The target is an interleukin from turtles (Durocryptodira), possibly a single domain of the protein.

Target sequence: MRGLHALLLVSLLTCFSVRGRRVCGKEAIRVLQNVTKLLGDATDGTLYTPEDITVCMAENLNCFHTELRVIQWEHREHTASLSLLIRHLSQLEKLRTCKTDRQCHPCEGHREQPMPQFLSKLLEQLQWDCWVQGSNMHSCPSWPG

Starting antibody Fv, with each chain numbered sequentially: VH: QVQLQESGPGLVAPSQSLSITCTVSGFSLTKNSVNWVRQPPGKGLEWLGMIGPFGSAIYNSALKSRLSISKDNSKSQVFLKMNSLHTDDTARYYCARKKPHGFAYWGQGTTLTVSS VL: DIVLTQSPASLSASVGETVTITCRASGNIRSYLAWYQQKQGKSPQLLVYYNNKLADGVPSRFSGSGSGTQYSLKINSLQPEDFGSYYCQHLIEPPYTFGGGTKLEIK

Computed backbone of the complex, before any changes:
Amino acid sequence: MRGLHALLLVSLLTCFSVRGRRVCGKEAIRVLQNVTKLLGDATDGTLYTPEDITVCMAENLNCFHTELRVIQWEHREHTASLSLLIRHLSQLEKLRTCKTDRQCHPCEGHREQPMPQFLSKLLEQLQWDCWVQGSNMHSCPSWPG
Amino acid sequence: QVQLQESGPGLVAPSQSLSITCTVSGFSLTKNSVNWVRQPPGKGLEWLGMIGPFGSAIYNSALKSRLSISKDNSKSQVFLKMNSLHTDDTARYYCARKKPHGFAYWGQGTTLTVSS
Amino acid sequence: DIVLTQSPASLSASVGETVTITCRASGNIRSYLAWYQQKQGKSPQLLVYYNNKLADGVPSRFSGSGSGTQYSLKINSLQPEDFGSYYCQHLIEPPYTFGGGTKLEIK
């Protein structure tokens, strides 16, 4: 009984993925909002924060989740939530591997921002992605976005 | 001004316990981690452990059974405690404020000598 | 645990020379590497963070480079005040281990 239920859930997710040229990070957004509540402004350290969220999404997501990977250890009380967010961002990065005509900045090429601004910008990145995926654009929105 | 200052006993006999206090100013322990590092005479730097903004600590696994890191946020103090001292624990002990990309601020360090 | 292998262990050079110190990590540290200078009897001081960013007040003759598991600190036009010990450290995950150090002696 449980094995059949688990197989149905996996099949449904796989089916949604196959249909999902419009799959975006809605679950990542939910987890991020929870992480934002848990962390608040609990660190005054600064993190590299991609500012232009409309281009270089894969590189931006890489920067976001790598910075989170580093800081999660300072917040051991919340590592389950942080690890889940990091995993969602890494998976989303792999789905957004479209090549762009623009030169993408390395993570350290961005300004360092306090944690609240970092998390807020990540939210903007994920919301932008969901808007792009929902507008029937190609998975590579480098043309007149 | 960000400052960290270590204070400790200086000289301790083997098998005794160590307690070193890091007093910080210019930043809040509720928003910053503090790391402990030691350096034996003439040797390199060894990371000992850290305490995070919410009070959880992580330790160097080689020393974990003997180490305890705690803090008092209202007094701006972090405490390093180590049991069962031996002469190999002779070192200069530092506390440092970690930023995600490096240890930007260090105390002056305090020397511990473990000798009979 | 990620081990940092730093080389050379000691180095002698003349004022005006260019020197390079290397730091090899046993696993990918994704550019989360810092370099410190420590003068005799003093605390370590941050020179370079995140592989190639200079800390405030550090002269531009210092530069960091590398990626993955291989990193370097380069000092151009060596000055008398540059003598001392240099350490790399990774910050990708605890334990935040240091390299074994490089003692730089000026001829």

All structures and binding outcomes here are computed, and none has been measured.

## Heavy-chain 97 and light-chain 96

The first mutant is heavy-chain R97→P / light-chain Y96→E. R97 forms a salt bridge with target D44, while Y96 only grazes target V70 and W73. The result is a large predicted loss, and the starting design remains the incumbent, the best so far. Neither new residue holds a steady target contact. Proline may distort CDR-H3, and glutamate may sit poorly near nonpolar groups, but the two effects cannot be separated.

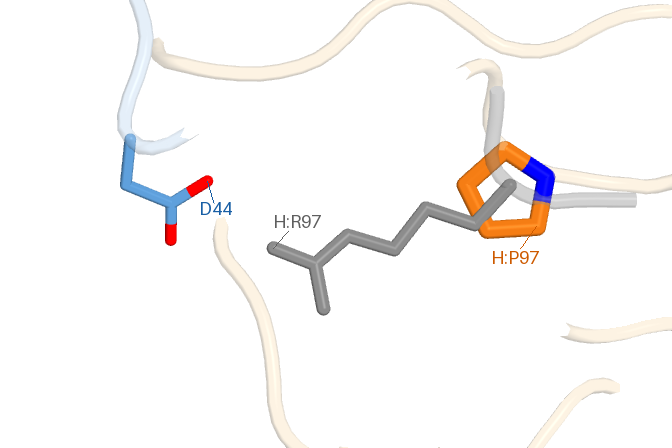
Heavy-chain R97→P beside target D44, with the old side chain gray, the new one orange and target residues blue. Each close-up shows one of several predicted models, with close polar atoms joined by dashes; a bond that most other predictions lack is treated as absent in the text.

## Heavy-chain 53 and 56

In heavy-chain P53→M / S56→N, both substitutions fall in CDR-H2. P53 rests against target E74, and S56 touches R76 and hydrogen-bonds to E77. This mutant is a much poorer predicted binder. M53 reaches target A42 and H75, and N56 bonds to the W73 backbone. These contacts apparently cannot make up for the lost bonds to E77 and between heavy-chain N32 and target D44.

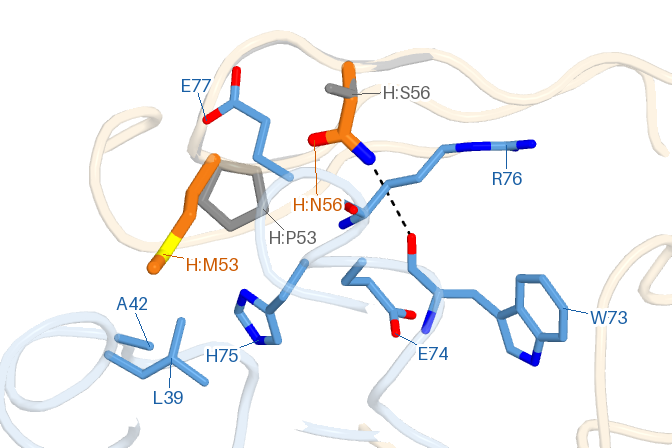
Heavy-chain P53→M / S56→N with target A42 and W73 through E77.

## Heavy-chain 56 and 97

Heavy-chain S56→N / R97→G replaces the serine bonded to target E77 and the arginine paired with D44. It is predicted to destabilize the complex severely. N56 only leans on target R76, G97 has no lasting contact, and heavy-chain N32 again releases D44. Both asparagine mutants lose the E77 bonds, suggesting that serine fits better, although neither tests the substitution alone.

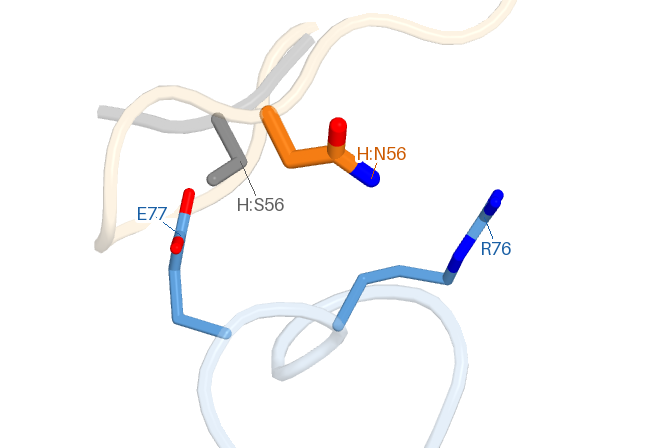
Heavy-chain S56→N near target R76 and E77.

## Heavy-chain 30 and light-chain 94

Next comes heavy-chain T30→S / light-chain P94→D. T30 brushes target A42, and P94, in CDR-L3, lies against W73. A large predicted loss follows. The mutant has no reliably modelled binding orientation, so its contacts offer no explanation. Putting a charge in place of a ring beside tryptophan is plausibly the more disruptive change.

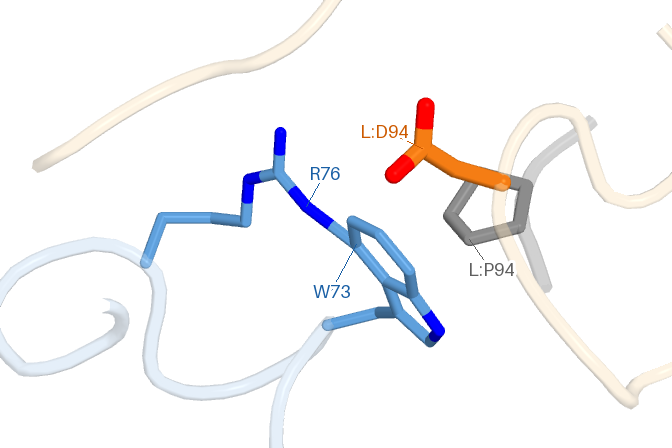
Light-chain P94→D near target W73 and R76.

## Light-chain 53 and 94

Light-chain K53→Y / P94→L alters the same proline along with a CDR-L2 lysine that touches target E108 and bonds to its backbone. Predicted binding is far weaker, and the binder's placement is again uncertain. Since leucine is nonpolar, proline's rigidity may be what matters at 94, though the loss of K53 could also be responsible.

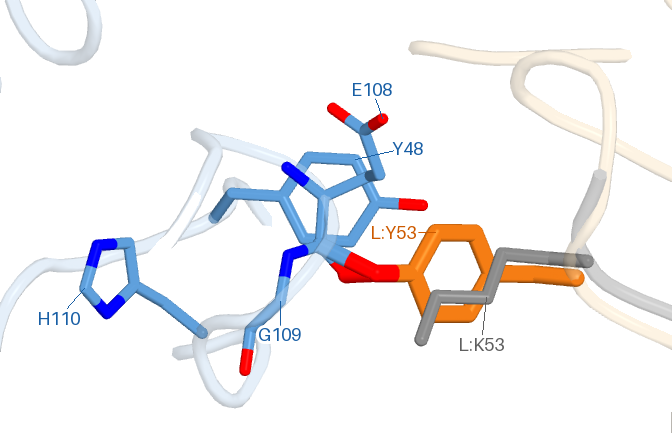
Light-chain K53→Y with target Y48, E108, G109 and H110.

## Heavy-chain 54 and 102

Heavy-chain F54→L / G102→K changes a phenylalanine lying against target A42, H75, E77 and H78, and a CDR-H3 glycine with no steady target contact. The mutant is a better predicted binder and becomes the incumbent, so both substitutions carry forward. L54 retains only E77, and K102 makes no persistent contact. The contacts do not explain the gain, which cannot be assigned to either substitution.

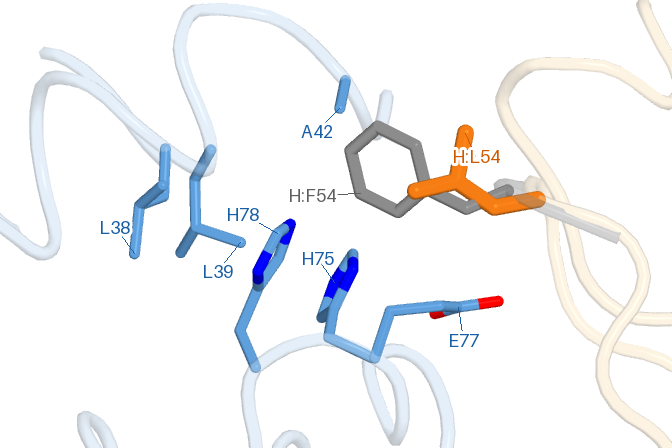
Heavy-chain F54→L among target A42, H75, E77 and H78.

## Heavy-chain 100 and light-chain 92

In the incumbent, heavy-chain P100 nestles against target G45, L47 and I71, while light-chain I92 skims R69, V70 and W73. Heavy-chain P100→L / light-chain I92→V produces a large predicted loss. L100 trades G45 for V70, and V92 remains marginal. Because the nonpolar contact largely survives, a change in CDR-H3 shape is a possible cause, but the valine may contribute.

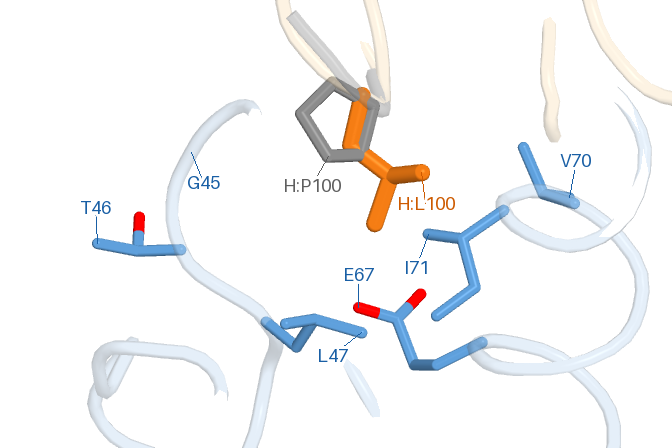
Heavy-chain P100→L with target G45, L47, V70 and I71.

## Light-chain 91 and 96

Light-chain L91→M / Y96→R replaces two CDR-L3 residues that scarcely reach the target, L91 at V70 and Y96 at V70 and W73. The pair is predicted to destabilize the complex greatly. M91 stays peripheral, while R96 bonds to the V70 backbone and forms a salt bridge with E74. However, heavy-chain K31 and N32 lose their hydrogen bonds to target T43 and D44, which may outweigh the new pairing.

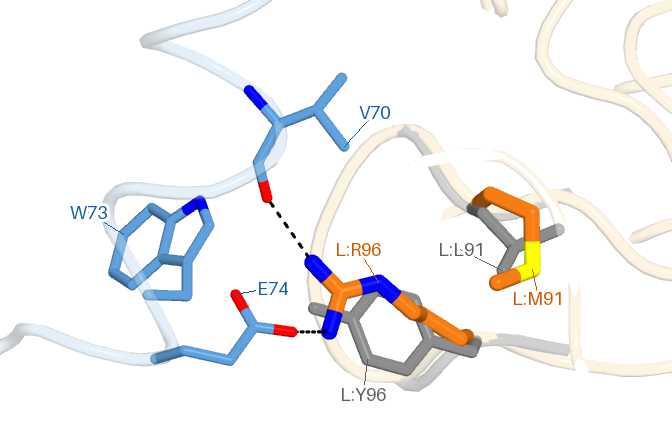
Light-chain L91→M / Y96→R near target V70, W73 and E74.

## Heavy-chain 58 and light-chain 32

The next mutant is heavy-chain I58→T / light-chain Y32→I. I58 lies against target W73 and R76. Y32, in CDR-L1, covers T66 and V70 and hydrogen-bonds to E67 and the helix backbone. This is a predicted gain, and both substitutions join the incumbent. T58 hydrogen-bonds to R76, while I32 keeps only the packing against T66 and V70. Light-chain R30 gains a bond to target H65, and heavy-chain R97 loses its D44 salt bridge. The smaller side chains may let the binder settle more favorably, though neither can be credited alone.

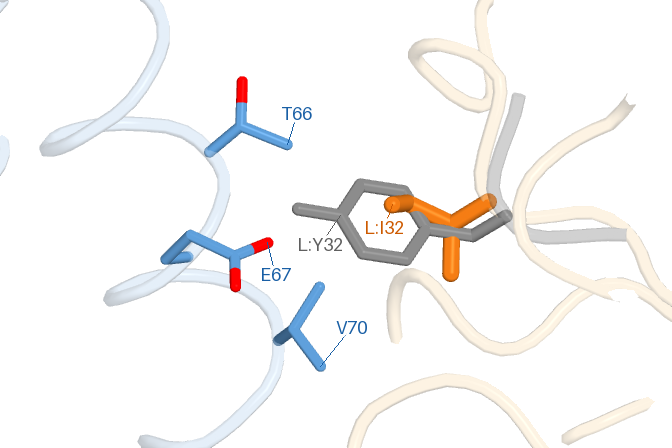
Light-chain Y32→I beside target T66, E67 and V70.

## Heavy-chain 100 and light-chain 93

Heavy-chain P100→D / light-chain E93→Q removes the proline at target G45, L47 and I71, and a glutamate now paired with R69. The mutant is a poorer predicted binder. D100 bonds to the target T46 backbone but leaves L47 and I71 and approaches the like-charged E112. Q93 rests on W73 without the salt bridge. Lost packing and less favorable electrostatics probably both contribute.

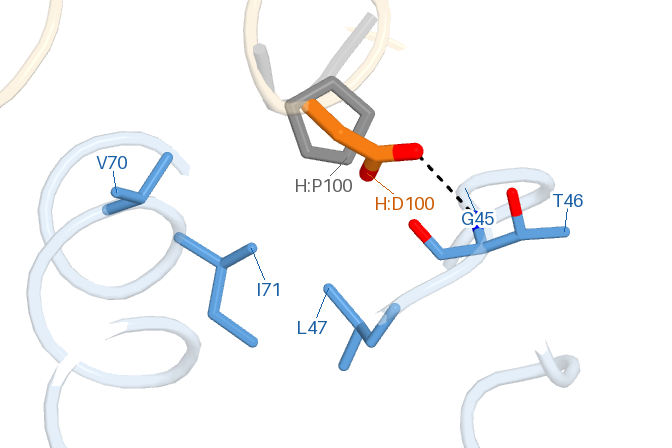
Heavy-chain P100→D with target G45, T46, L47 and I71.

## Heavy-chain 56 and 101

Heavy-chain S56→T / H101→R changes the serine bonded to target E77 and a histidine that lies against Y48 and hydrogen-bonds to E67. The predicted loss is large. T56 keeps a side-chain bond to E77 but loses the one from its own backbone. R101 forms salt bridges with target E67 and E112, yet light-chain R30 leaves H65 and E93 leaves R69. The bulkier residues may displace the binder.

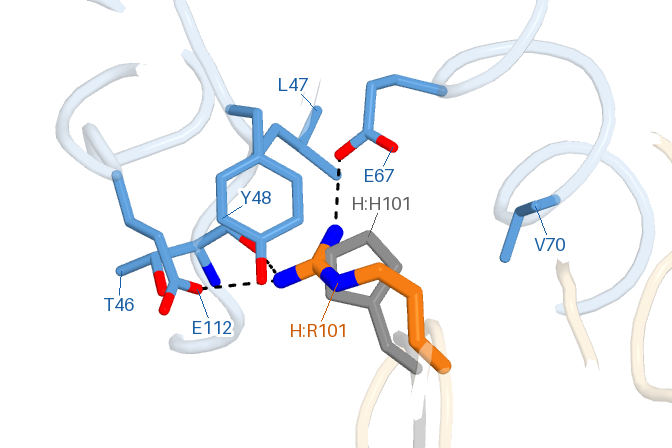
Heavy-chain H101→R among target T46, Y48, E67 and E112.

## Heavy-chain 101 and light-chain 50

Heavy-chain H101→K / light-chain Y50→M replaces that histidine, at target Y48 and E67, and a tyrosine spanning Y48, C107 and E108. The complex is predicted to be far less stable. K101 pairs with E67, M50 touches only Y48, and light-chain R30 again withdraws from H65. Histidine may suit this space better than a long cation, though the lost tyrosine surface could matter as much.

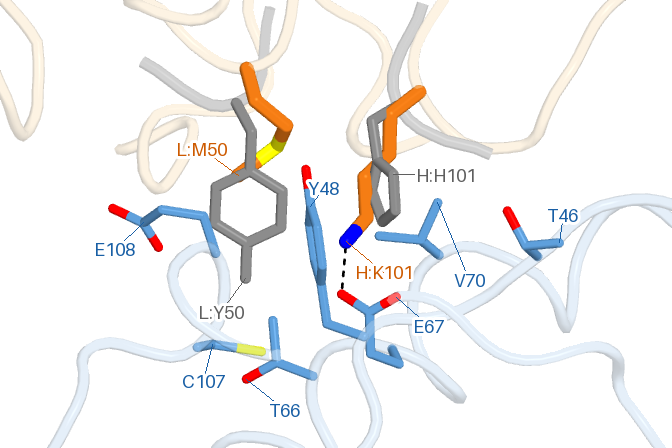
Heavy-chain H101→K / light-chain Y50→M with target Y48, E67, C107 and E108.

## Light-chain 32 and 92

In light-chain I32→K / I92→V, the first isoleucine sits against target T66 and V70, and the second lightly touches R69, V70 and W73. A much poorer predicted binder results. K32 gains a salt bridge to E67 but gives up T66, V92 loses steady contact, and heavy-chain H101 no longer packs against E67. Lysine may compete with that histidine, although V92 appears in an earlier large loss and could share the blame.

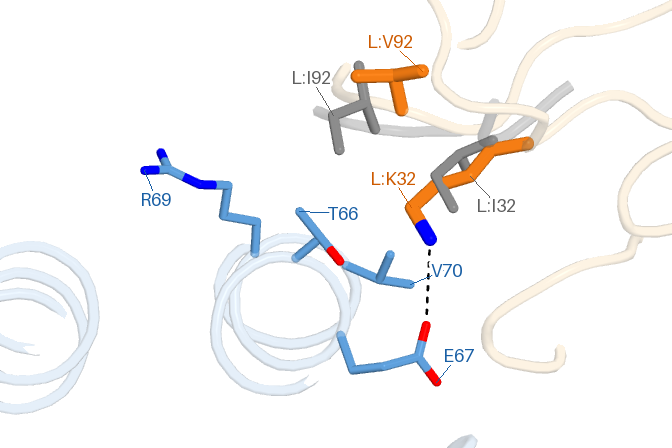
Light-chain I32→K / I92→V near target T66, E67, R69 and V70.

## Light-chain 52 and 92

Light-chain N52→S / I92→L alters an asparagine hydrogen-bonded to target E108 and the isoleucine skimming R69, V70 and W73. Predicted binding is essentially unchanged, and the incumbent is kept. S52 only grazes E108, L92 settles against R69, and heavy-chain R97 regains its bridge to D44. Either the changes matter little or their effects cancel.

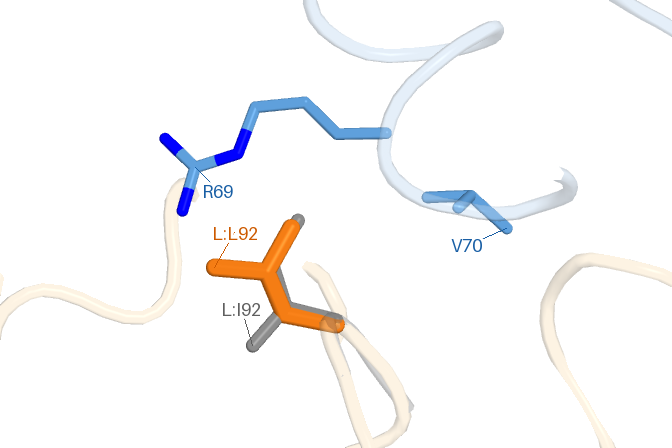
Light-chain I92→L beside target R69 and V70.

## The design and its target

The best design carries heavy-chain F54→L / I58→T / G102→K and light-chain Y32→I. It is a far better predicted binder than the start, with a confidently modelled interface.

Final sequence: VH: QVQLQESGPGLVAPSQSLSITCTVSGFSLTKNSVNWVRQPPGKGLEWLGMIGPLGSATYNSALKSRLSISKDNSKSQVFLKMNSLHTDDTARYYCARKKPHKFAYWGQGTTLTVSS VL: DIVLTQSPASLSASVGETVTITCRASGNIRSILAWYQQKQGKSPQLLVYYNNKLADGVPSRFSGSGSGTQYSLKINSLQPEDFGSYYCQHLIEPPYTFGGGTKLEIK

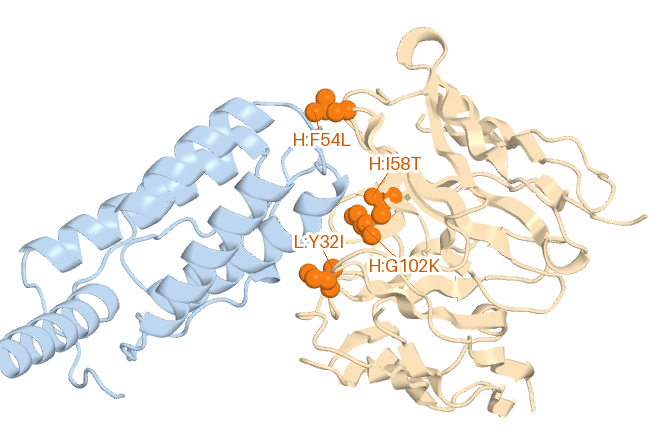
The final complex, with the target pale blue, the binder pale orange and side chains that differ from the start as orange spheres.

Because substitutions come in pairs, preferences at single positions remain inferences. On the heavy chain, the predictions favor K31 and N32 hydrogen-bonding to the target's T43–D44 loop, S33 and K98 engaging E74, and small hydroxyl side chains, S56 and T58, meeting E77 and R76. Leucine suffices at 54. They also favor proline at 100 against target L47 and I71, and histidine at 101 against Y48 and E67.

On the light chain, they favor a nonpolar residue at 32 over target T66 and V70, R30 reaching H65, Y50 and K53 beside E108, an acid at 93 facing R69, and P94 against W73.

The predictions disfavor mutants that replace the interface prolines, enlarge heavy-chain 56, put proline or glycine at heavy-chain 97, shorten light-chain 92 or charge light-chain 96. Above all, they discourage adding long cations to reach target E67 or E74, since each such mutant gains a salt bridge, loses contacts elsewhere and is a much poorer predicted binder.